# Side-chain swaps in a minibinder against a DUF2911 domain-containing protein

The target is a DUF2911 domain-containing protein from a Saprospiraceae bacterium.

Target sequence: MKTKLLLLTLVVSLAACKHDPKPNQTTAPPVVQDNTTKEEAVPSVKVAFAKIDNDFLNKVRDQKPAPMITDSIWHHYVGISIRIKDPLIYKGDWIDLLPGGDYKSGKYSRTLDQGKFVFDEQSQKLELRSSQQDSSSEWRVKVDPDAMLLIGTEKYQNNPWQIKLVRKYAIPSESSGN

Starting binder sequence: MKYKTVKELEKGNFDKMEAAYGGNYKVSVFDNDEETIFVNQYYDKEKDITEYYIYVEKDKKLTFYTYEEK

Modelled complex:
């Protein structure tokens, strides 16, 4: 089979929320994501989530402080999966990783989820377990001065997401729109 | 703007993270001080080709392009 370069250029401005990726990306990103994409070549792993059990609470208590991820409120900027048509549809979404291992997340003024996290500095992995929902996720992480990059792992079967978050110091305002 | 293949990105001055998901799916992120590049790739067994979906974030603009290989 010969290599064929099909070039279709689409410039998407951050102020423009109406851009479609190439066809065949129809699945919405997982707001309750942990199970939404499991039918799309999902591995045979059976665990969709894990609860906040005593072993996890011990890891939360014993983890090293990570001010580089806890000093800020992270605004969702770009979310990529093969099933999305618009990587900017999550404007106003945020996550706050608190010192001590609690997290909150939401959209604009609304808190929509909370739970516990563990960040492993050696592996650069971030694990979130909700206390409100049957929802867990694990991410490989790179933290820069202005941004945090997340790429989902296979641990909780429904995580083919790549996310860029922007470092901020307040929850997003609905009046800004951007 | 120059559109790059994944092979060209792998030779470039980027940090890379990647994950493979069972069977035919792989994701990668390449980033440096100037840009972040998100790559989704799928192997289509029926056509025996690999499809690449690439998003480039630079200067607060997001550019999308695709190509196939093999």
């Amino acid at each position: 089979m010969k290599t064929k370069l099909l070039l279709l250029t689409l410039v998407v401005s951050l102020a423009a929320c109406k851009h479609d990726p190439k066809p065949n990306q129809t699945t919405a990103p997982p707001v309750v994501q942990d199970n939404t994409t499991k039918e799309e070549a999902v591995p045979s792993v059976k665990v969709a989530f894990a609860k906040i059990d005593n072993d996890f609470l011990n890891k939360v208590r014993d983890q090293k402080p990570a001010p580089m991820i806890t000093d800020s409120i992270w605004h969702h900027y770009v979310g990529i999966s093969i099933r999305i048509k618009d990587p900017l549809i999550y404007k106003g979404d945020w996550i706050d990783l608190l010192p001590g291992g609690d997290y909150k997340s939401g959209k604009y003024s609304r808190t929509l989820d909370q739970g516990k996290f563990v960040f492993d500095e050696q592996s650069q992995k971030l694990e979130l377990r909700s206390s409100q929902q049957d929802s867990s996720s694990e991410w490989r992480v790179k933290v820069d001065p202005d941004a945090m990059l997340l790429i989902g792992t296979e641990k909780y079967q429904n995580n083919p997401w790549q996310i860029k978050l922007v470092r901020k110091y307040a929850i997003p305002s609905e009046s800004s729109g951007n | 703007m120059k559109y790059k293949t994944v092979k060209e990105l792998e030779k470039g001055n980027f940090d890379k993270m990647e994950a493979a998901y069972g069977g035919n799916y792989k994701v990668s992120v390449f980033d440096n001080d100037e840009e972040t590049i998100f790559v989704n790739q799928y192997y289509d067994k029926e056509k025996d080709i690999t499809e690449y979906y690439i998003y480039v974030e630079k200067d607060k603009k997001l550019t999308f392009y695709t190509y196939e290989e093999k």

Nothing was measured at the bench: every structure and outcome here is a computed prediction.

## Trial 1

Swapping binder Phe38→Thr was predicted to destabilize the complex severely. From strand 3, the phenyl ring had rested against target Val78, Ile80 and Gln162, whereas the variant had no reliable binding mode. A small, polar threonine probably could not cover this largely hydrophobic patch. The starting design remained the parent sequence.

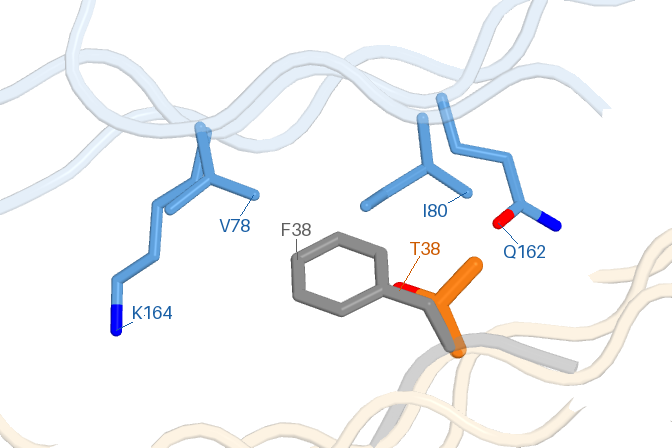
Phe38→Thr overlaid on the earlier pose near target Val78, Ile80, Gln162 and Lys164, with the old side chain gray, the new one orange and target residues blue. Throughout, dashed lines are the polar contacts of just the one model drawn; the description keeps to bonds found in a majority of the models.

## Trial 2

Together, Asp31→Asn and Leu62→Lys were predicted to be strongly destabilizing. Binder Asp31, in strand 2, had formed a salt bridge with target Lys142, despite the like charge of target Asp144 nearby. Binder Leu62, in strand 5, had touched target Pro87 and made a backbone hydrogen bond with Val12. The variant could not be placed with confidence, and either the lost salt bridge or the new charge beside the proline could have been responsible. Neither swap was kept.

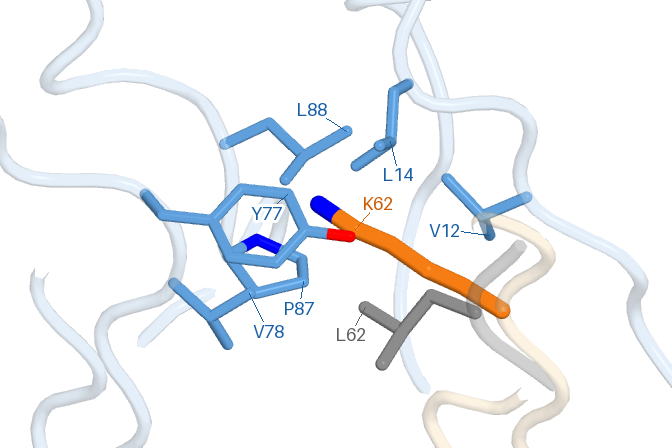
Leu62→Lys overlaid on the earlier pose near target Val12, Tyr77 and Pro87.

## Trial 3

The prediction for Tyr67→His was a large loss of stability, and the swap was dropped. This strand 5 tyrosine had leaned on target Leu5, and histidine left the docking uncertain. A smaller, more polar ring may suit leucine less well, but that one contact hardly explained so large an effect.

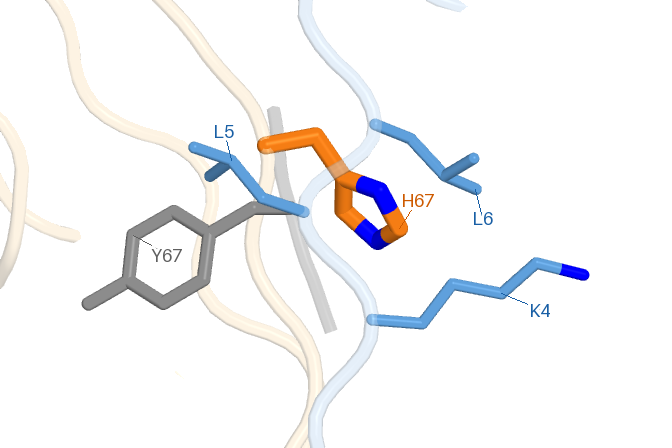
Tyr67→His overlaid on the earlier pose beside target Lys4, Leu5 and Leu6.

## Trial 4

Val29→Ile was predicted to stabilize the complex. In binder strand 2, valine had reached only target Gln162, while isoleucine also reached Ile151. The binder shifted, losing contacts from its Tyr3 to target Thr9 and its Tyr21 to target Gly152. The extra methylene plausibly filled space against a hydrophobic neighbor while retaining the β-branching that strands favor. This variant became the parent sequence.

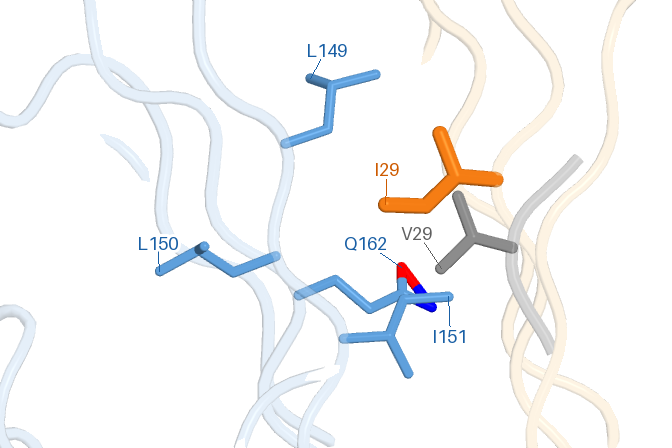
Val29→Ile with target Leu149, Leu150, Ile151 and Gln162.

## Trial 5

At the same position, Ile29→Asp was predicted to destabilize the complex sharply. Packing against target Ile151 and Gln162 gave way to an unsettled binding mode. Shedding water from a carboxylate beside a hydrophobic side chain is costly, which would fit the order of isoleucine, then valine, then aspartate. Isoleucine stayed.

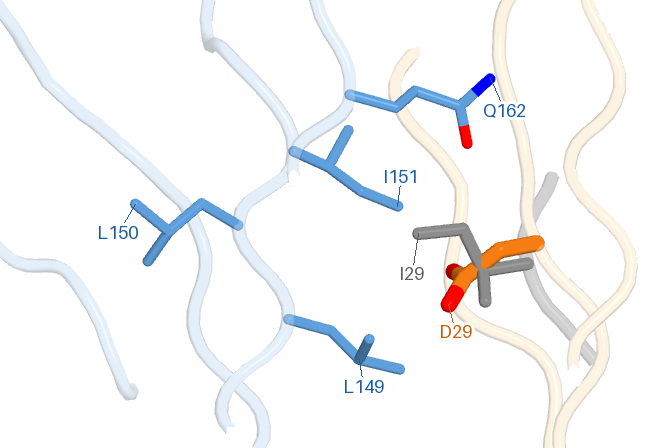
Ile29→Asp with target Leu149, Leu150, Ile151 and Gln162.

## Trial 6

Met17→Ile lowered the predicted stability and was set aside. From binder strand 1, methionine had spanned target Val141, Lys142, Leu149 and Ile151. Isoleucine kept only Ile151, although the shifted pose brought binder Tyr21 against target Thr153. Hydrophobicity alone seemed insufficient here, probably because it took a long, flexible chain to bridge two target strands.

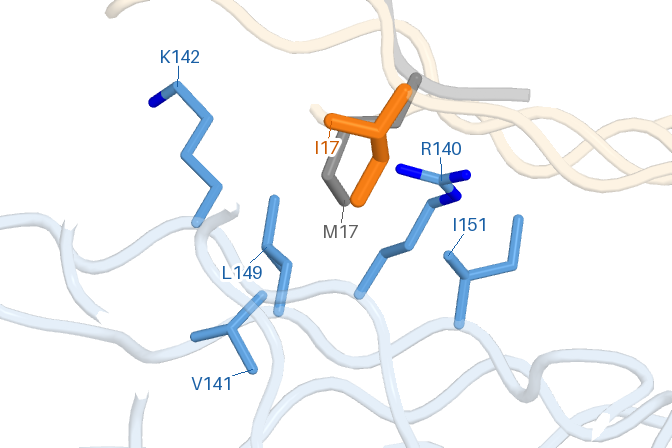
Met17→Ile with target Arg140, Val141, Lys142, Leu149 and Ile151.

## Trial 7

With Phe38→Glu, the complex was predicted to be destabilized, so phenylalanine was retained. No dependable pose replaced the ring's packing on target Val78, Ile80 and Gln162. Like threonine, glutamate presumably offered this patch too little nonpolar surface.

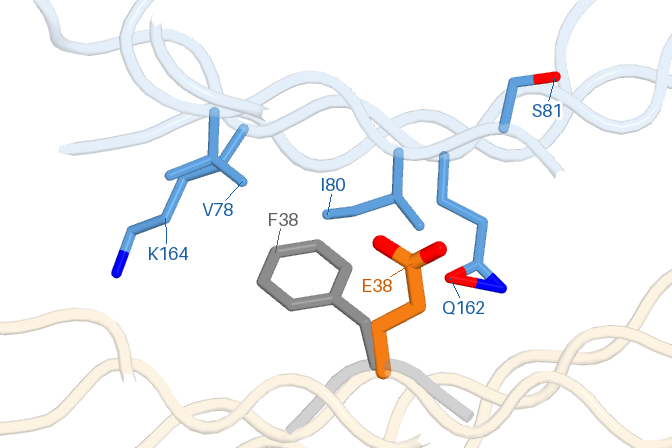
Phe38→Glu overlaid on the earlier pose near target Val78, Ile80, Gln162 and Lys164.

## Trial 8

Ala19→Ile and Tyr21→His, both in binder strand 1, were jointly predicted to destabilize the complex greatly. Ala19 had only grazed target Ile151 and Gly152. Tyr21 had lain along the target loop at Glu154, Asn158, Asn159 and Pro160, hydrogen bonding to the backbone of Gly152 and Asn159. A shorter histidine might miss those bonds, but the variant's placement was uncertain and the two effects could not be separated. The parent sequence stood.

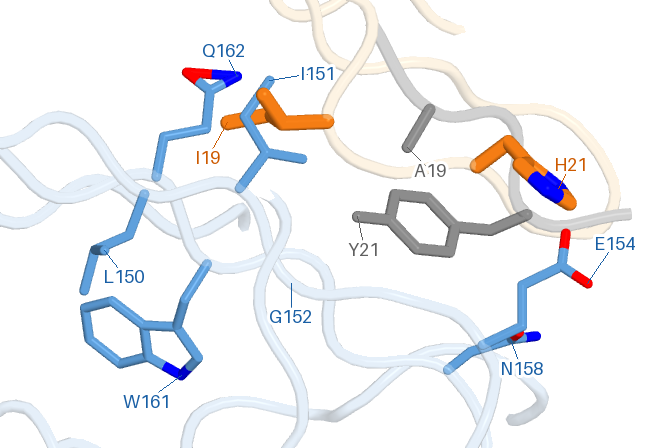
Ala19→Ile and Tyr21→His overlaid on the earlier pose near target Ile151, Gly152, Glu154 and Asn158.

## Trial 9

Combining Val27→Thr with Thr36→Gln was predicted to destabilize the complex, and both were discarded. Binder Val27, in strand 2, had contacted target Ile151 and Gln162. Threonine gave up Ile151, touched Pro160 and hydrogen bonded to the Asn159 backbone. In binder strand 3, Gln36 kept threonine's contact with target Leu149 and hydrogen bond to Lys164, but no longer packed against that lysine.

As the pose moved, binder Phe38 and Asn40 gained contacts, while binder Tyr21 lost both hydrogen bonds to the target backbone. The new polar bond may have cost more than it supplied.

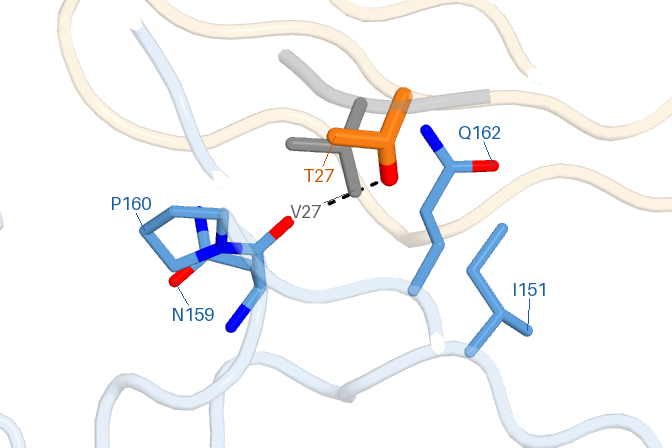
Val27→Thr with target Ile151, Asn159, Pro160 and Gln162.

## Trial 10

A large predicted stabilization followed Tyr53→Glu with Lys60→Glu. In binder strand 4, Tyr53 had packed against target Val12, whereas glutamate found no lasting partner. Binder loop residue 60 merely brushed target Tyr77 both before and after. The pose shifted, but the contacts did not explain the gain. Added negative charge may have suited a target face bearing Arg140, Lys142 and Lys164. Both swaps entered the parent sequence.

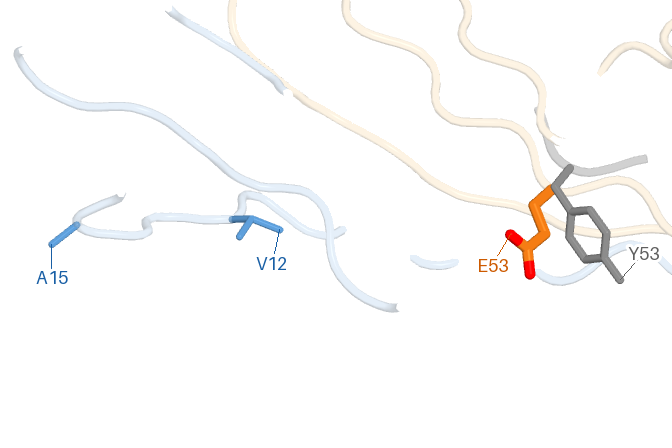
Tyr53→Glu with target Val12 and Ala15.

## Trial 11

Pairing Phe38→Glu with Thr66→Phe was predicted to be heavily destabilizing, and neither was adopted. Binder Thr66, in strand 5, had only skimmed target Leu5 and Leu6, and the variant had no trustworthy pose. Glu38 had already been unfavorable alone, so losing the ring against target Val78, Ile80 and Gln162 probably contributed.

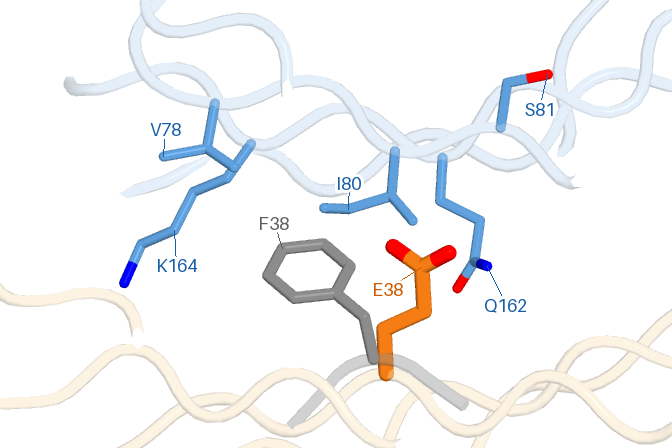
Phe38→Glu overlaid on the earlier pose near target Val78, Ile80, Gln162 and Lys164.

## Trial 12

Ala19→Ile with Lys61→Glu was predicted to stabilize the complex, and this variant became the parent sequence. Where alanine had scarcely reached the target, binder Ile19 packed against target Arg140, Ile151 and Thr153 in a shifted pose. Binder residue 61, in strand 5, lost its faint contact with target Tyr77. Fuller packing was an attractive explanation, though the charge reversal could also have helped. The result pointed toward His21 as the problem in trial 8, albeit in a different parent sequence.

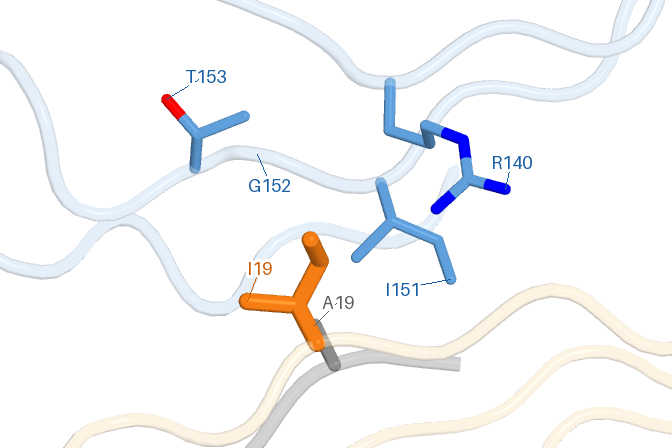
Ala19→Ile with target Arg140, Ile151, Gly152 and Thr153.

## Trial 13

Predicted stability fell with Tyr25→Gln and Glu57→Leu, so neither was kept. Binder Tyr25, in strand 2, had covered target Ile82 and Pro160, while glutamine hardly reached Ile82. Binder Glu57, in strand 4, had hydrogen bonded to target Tyr77 and formed a salt bridge with Lys164. Leucine packed against Tyr77 and Val78 but could make neither bond. Binder Met17, Asp31 and Thr36 also each lost a contact. The new hydrophobic packing apparently did not repay these combined losses.

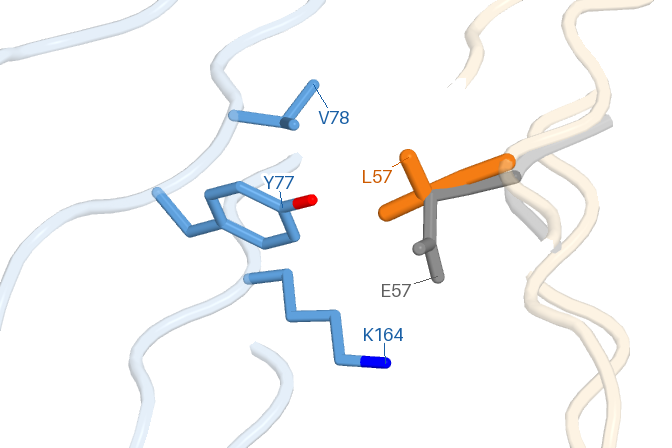
Glu57→Leu with target Tyr77, Val78 and Lys164.

## Trial 14

Tyr21→Trp and Glu53→Phe together were predicted to destabilize the complex and were rejected. Binder Trp21 still lay on the target loop, bonded to the Gly152 backbone and reached Ile82, but lacked tyrosine's hydrogen bond to Asn159. Binder residue 53 had no persistent contact in either form. The pose shifted, and binder Val39 lost its backbone hydrogen bond to target Gln162. The bulkier ring, the removed charge or both may have been responsible.

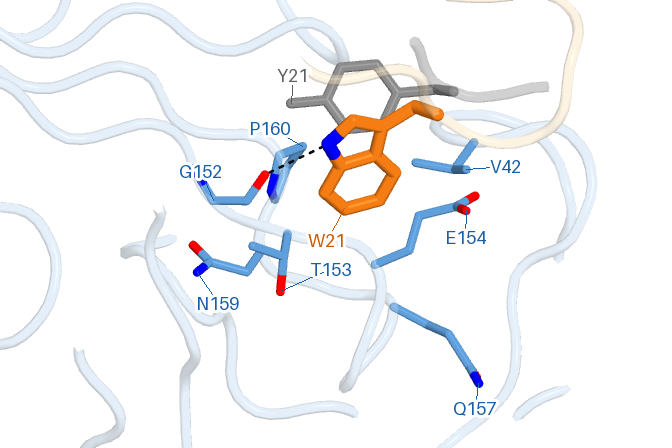
Tyr21→Trp with target Gly152, Glu154, Asn159 and Pro160.

## Trial 15

Ser28→Asn brought a steep predicted destabilization, and serine stayed. From binder strand 2, it had just grazed target Ile151 and Gln162, and asparagine made no consistent contact. In the altered pose, binder Met17 lost target Leu149 and Leu150. The serine's own contacts could not account for this. Asparagine, a poor strand former, may have disturbed the segment that presents binder Val27 and Ile29.

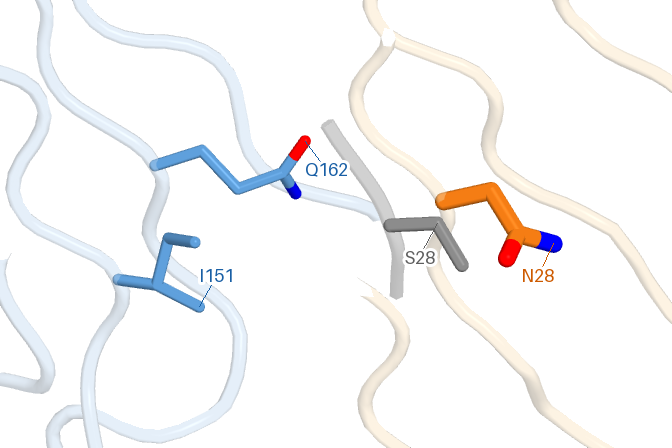
Ser28→Asn with target Ile151 and Gln162.

## Trial 16

The complex was predicted to be greatly destabilized by Tyr21→Phe with Phe38→Ile, and no credible pose emerged. Binder Phe21 lacked the hydroxyl available for bonding to the target backbone at Gly152 and Asn159. Binder Ile38 remained hydrophobic but offered no broad ring to target Val78, Ile80 and Gln162. Either conservative swap could have done the damage, and the parent sequence was unchanged.

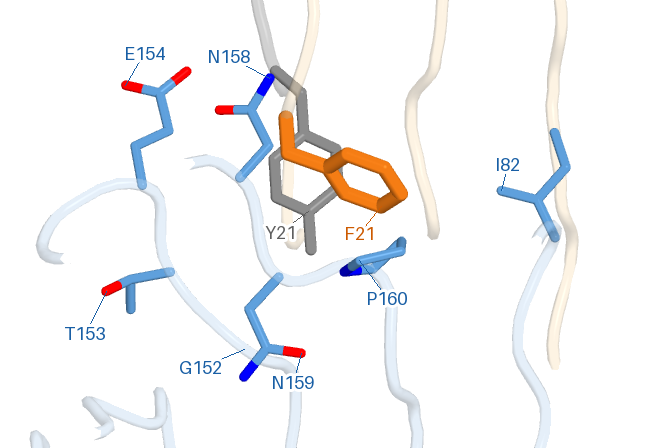
Tyr21→Phe overlaid on the earlier pose near target Gly152, Glu154, Asn159 and Pro160.

## Trial 17

Tyr25→Arg with Glu53→Tyr was predicted to destabilize the complex substantially, and both were dropped. Binder Arg25 kept contact with target Ile82 but lost Pro160, while the restored Tyr53 only brushed target Arg83. As the binder moved, its Tyr55 gained a hydrogen bond to the target Ile84 backbone, and its Val39 lost the one to target Gln162. Both swaps made the binder more positive, consistent with the charge idea from trial 10, though lost ring packing could also explain the result.

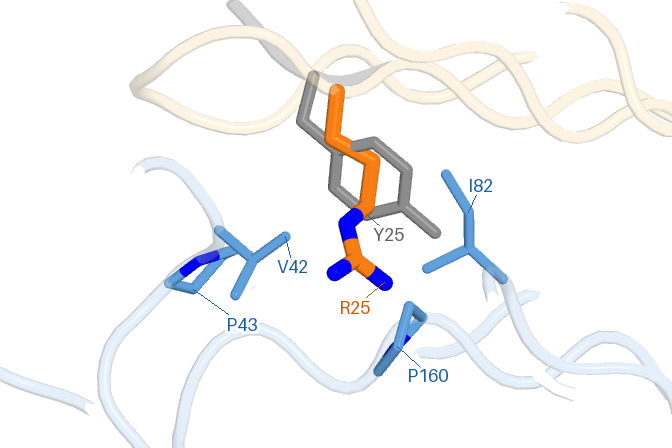
Tyr25→Arg with target Val42, Pro43, Ile82 and Pro160.

## Trial 18

Ala20→His was predicted to destabilize the complex and was not retained. Both side chains at this strand 1 position made only glancing contact with target Glu154. The pose nevertheless changed, pulling binder Tyr21 off target Asn159 and Pro160 and breaking binder Val39's backbone bond to target Gln162. The effect was probably indirect, through the placement of the neighboring tyrosine.

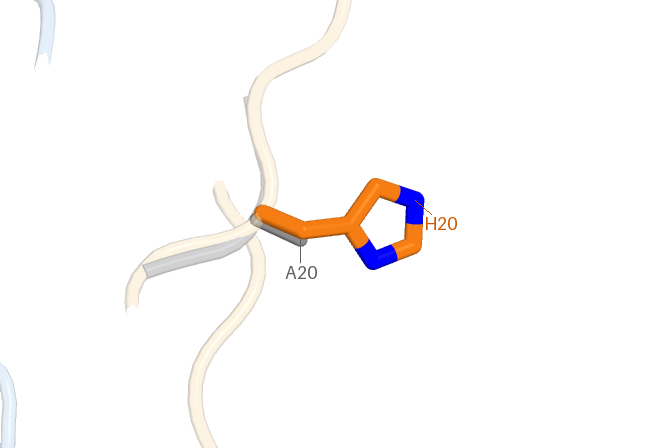
Close-up of Ala20→His, with no target residue near enough to be drawn.

## The best design and what the target favors

The best design came from trial 12 and carried Ala19→Ile, Val29→Ile, Tyr53→Glu, Lys60→Glu and Lys61→Glu. Its interface was confidently modelled, and its complex was predicted to be much more stable than the starting one.

Final binder sequence: MKYKTVKELEKGNFDKMEIAYGGNYKVSIFDNDEETIFVNQYYDKEKDITEYEIYVEKDEELTFYTYEEK

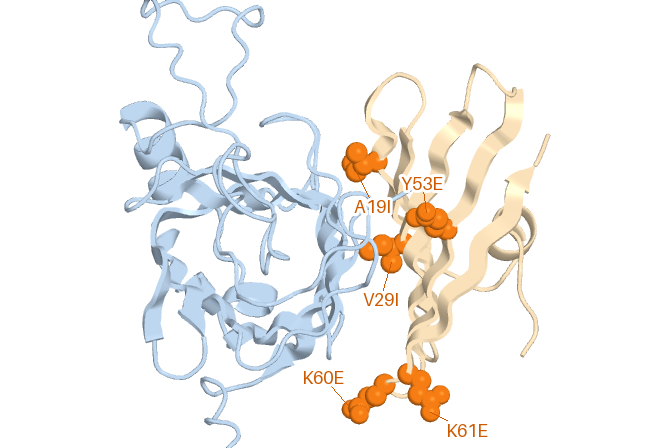
The whole final complex, with the target pale blue, the binder pale orange and side chains that differ from the start as orange spheres.

The predictions favored a hydrophobic binder face over target Leu149 and Ile151, with a long methionine at 17, isoleucine at 29 and, less certainly, Ile19 and Val27. They favored phenylalanine at 38 against target Val78, Ile80 and Gln162. Binder Tyr21 supplied packing and backbone hydrogen bonds to the target's 152–160 loop, and binder Tyr25 covered target Ile82 and Pro160, although neither tyrosine was swapped alone.

Around this core, the models paired binder Asp15 and Asp31 with target Lys142, and binder Glu57 and Thr36 with target Lys164. Binder Val39 and Asn40 hydrogen bonded to target Gln162. Glutamates at binder positions 53, 60 and 61 came with predicted gains despite little direct contact, but their individual roles remained unresolved.

The predictions argued against polar or charged side chains at binder positions 29 and 38, and against a shorter, branched one at 17. They also disfavored Asn28, His20 and His67, so a position with little target contact was not necessarily free to change.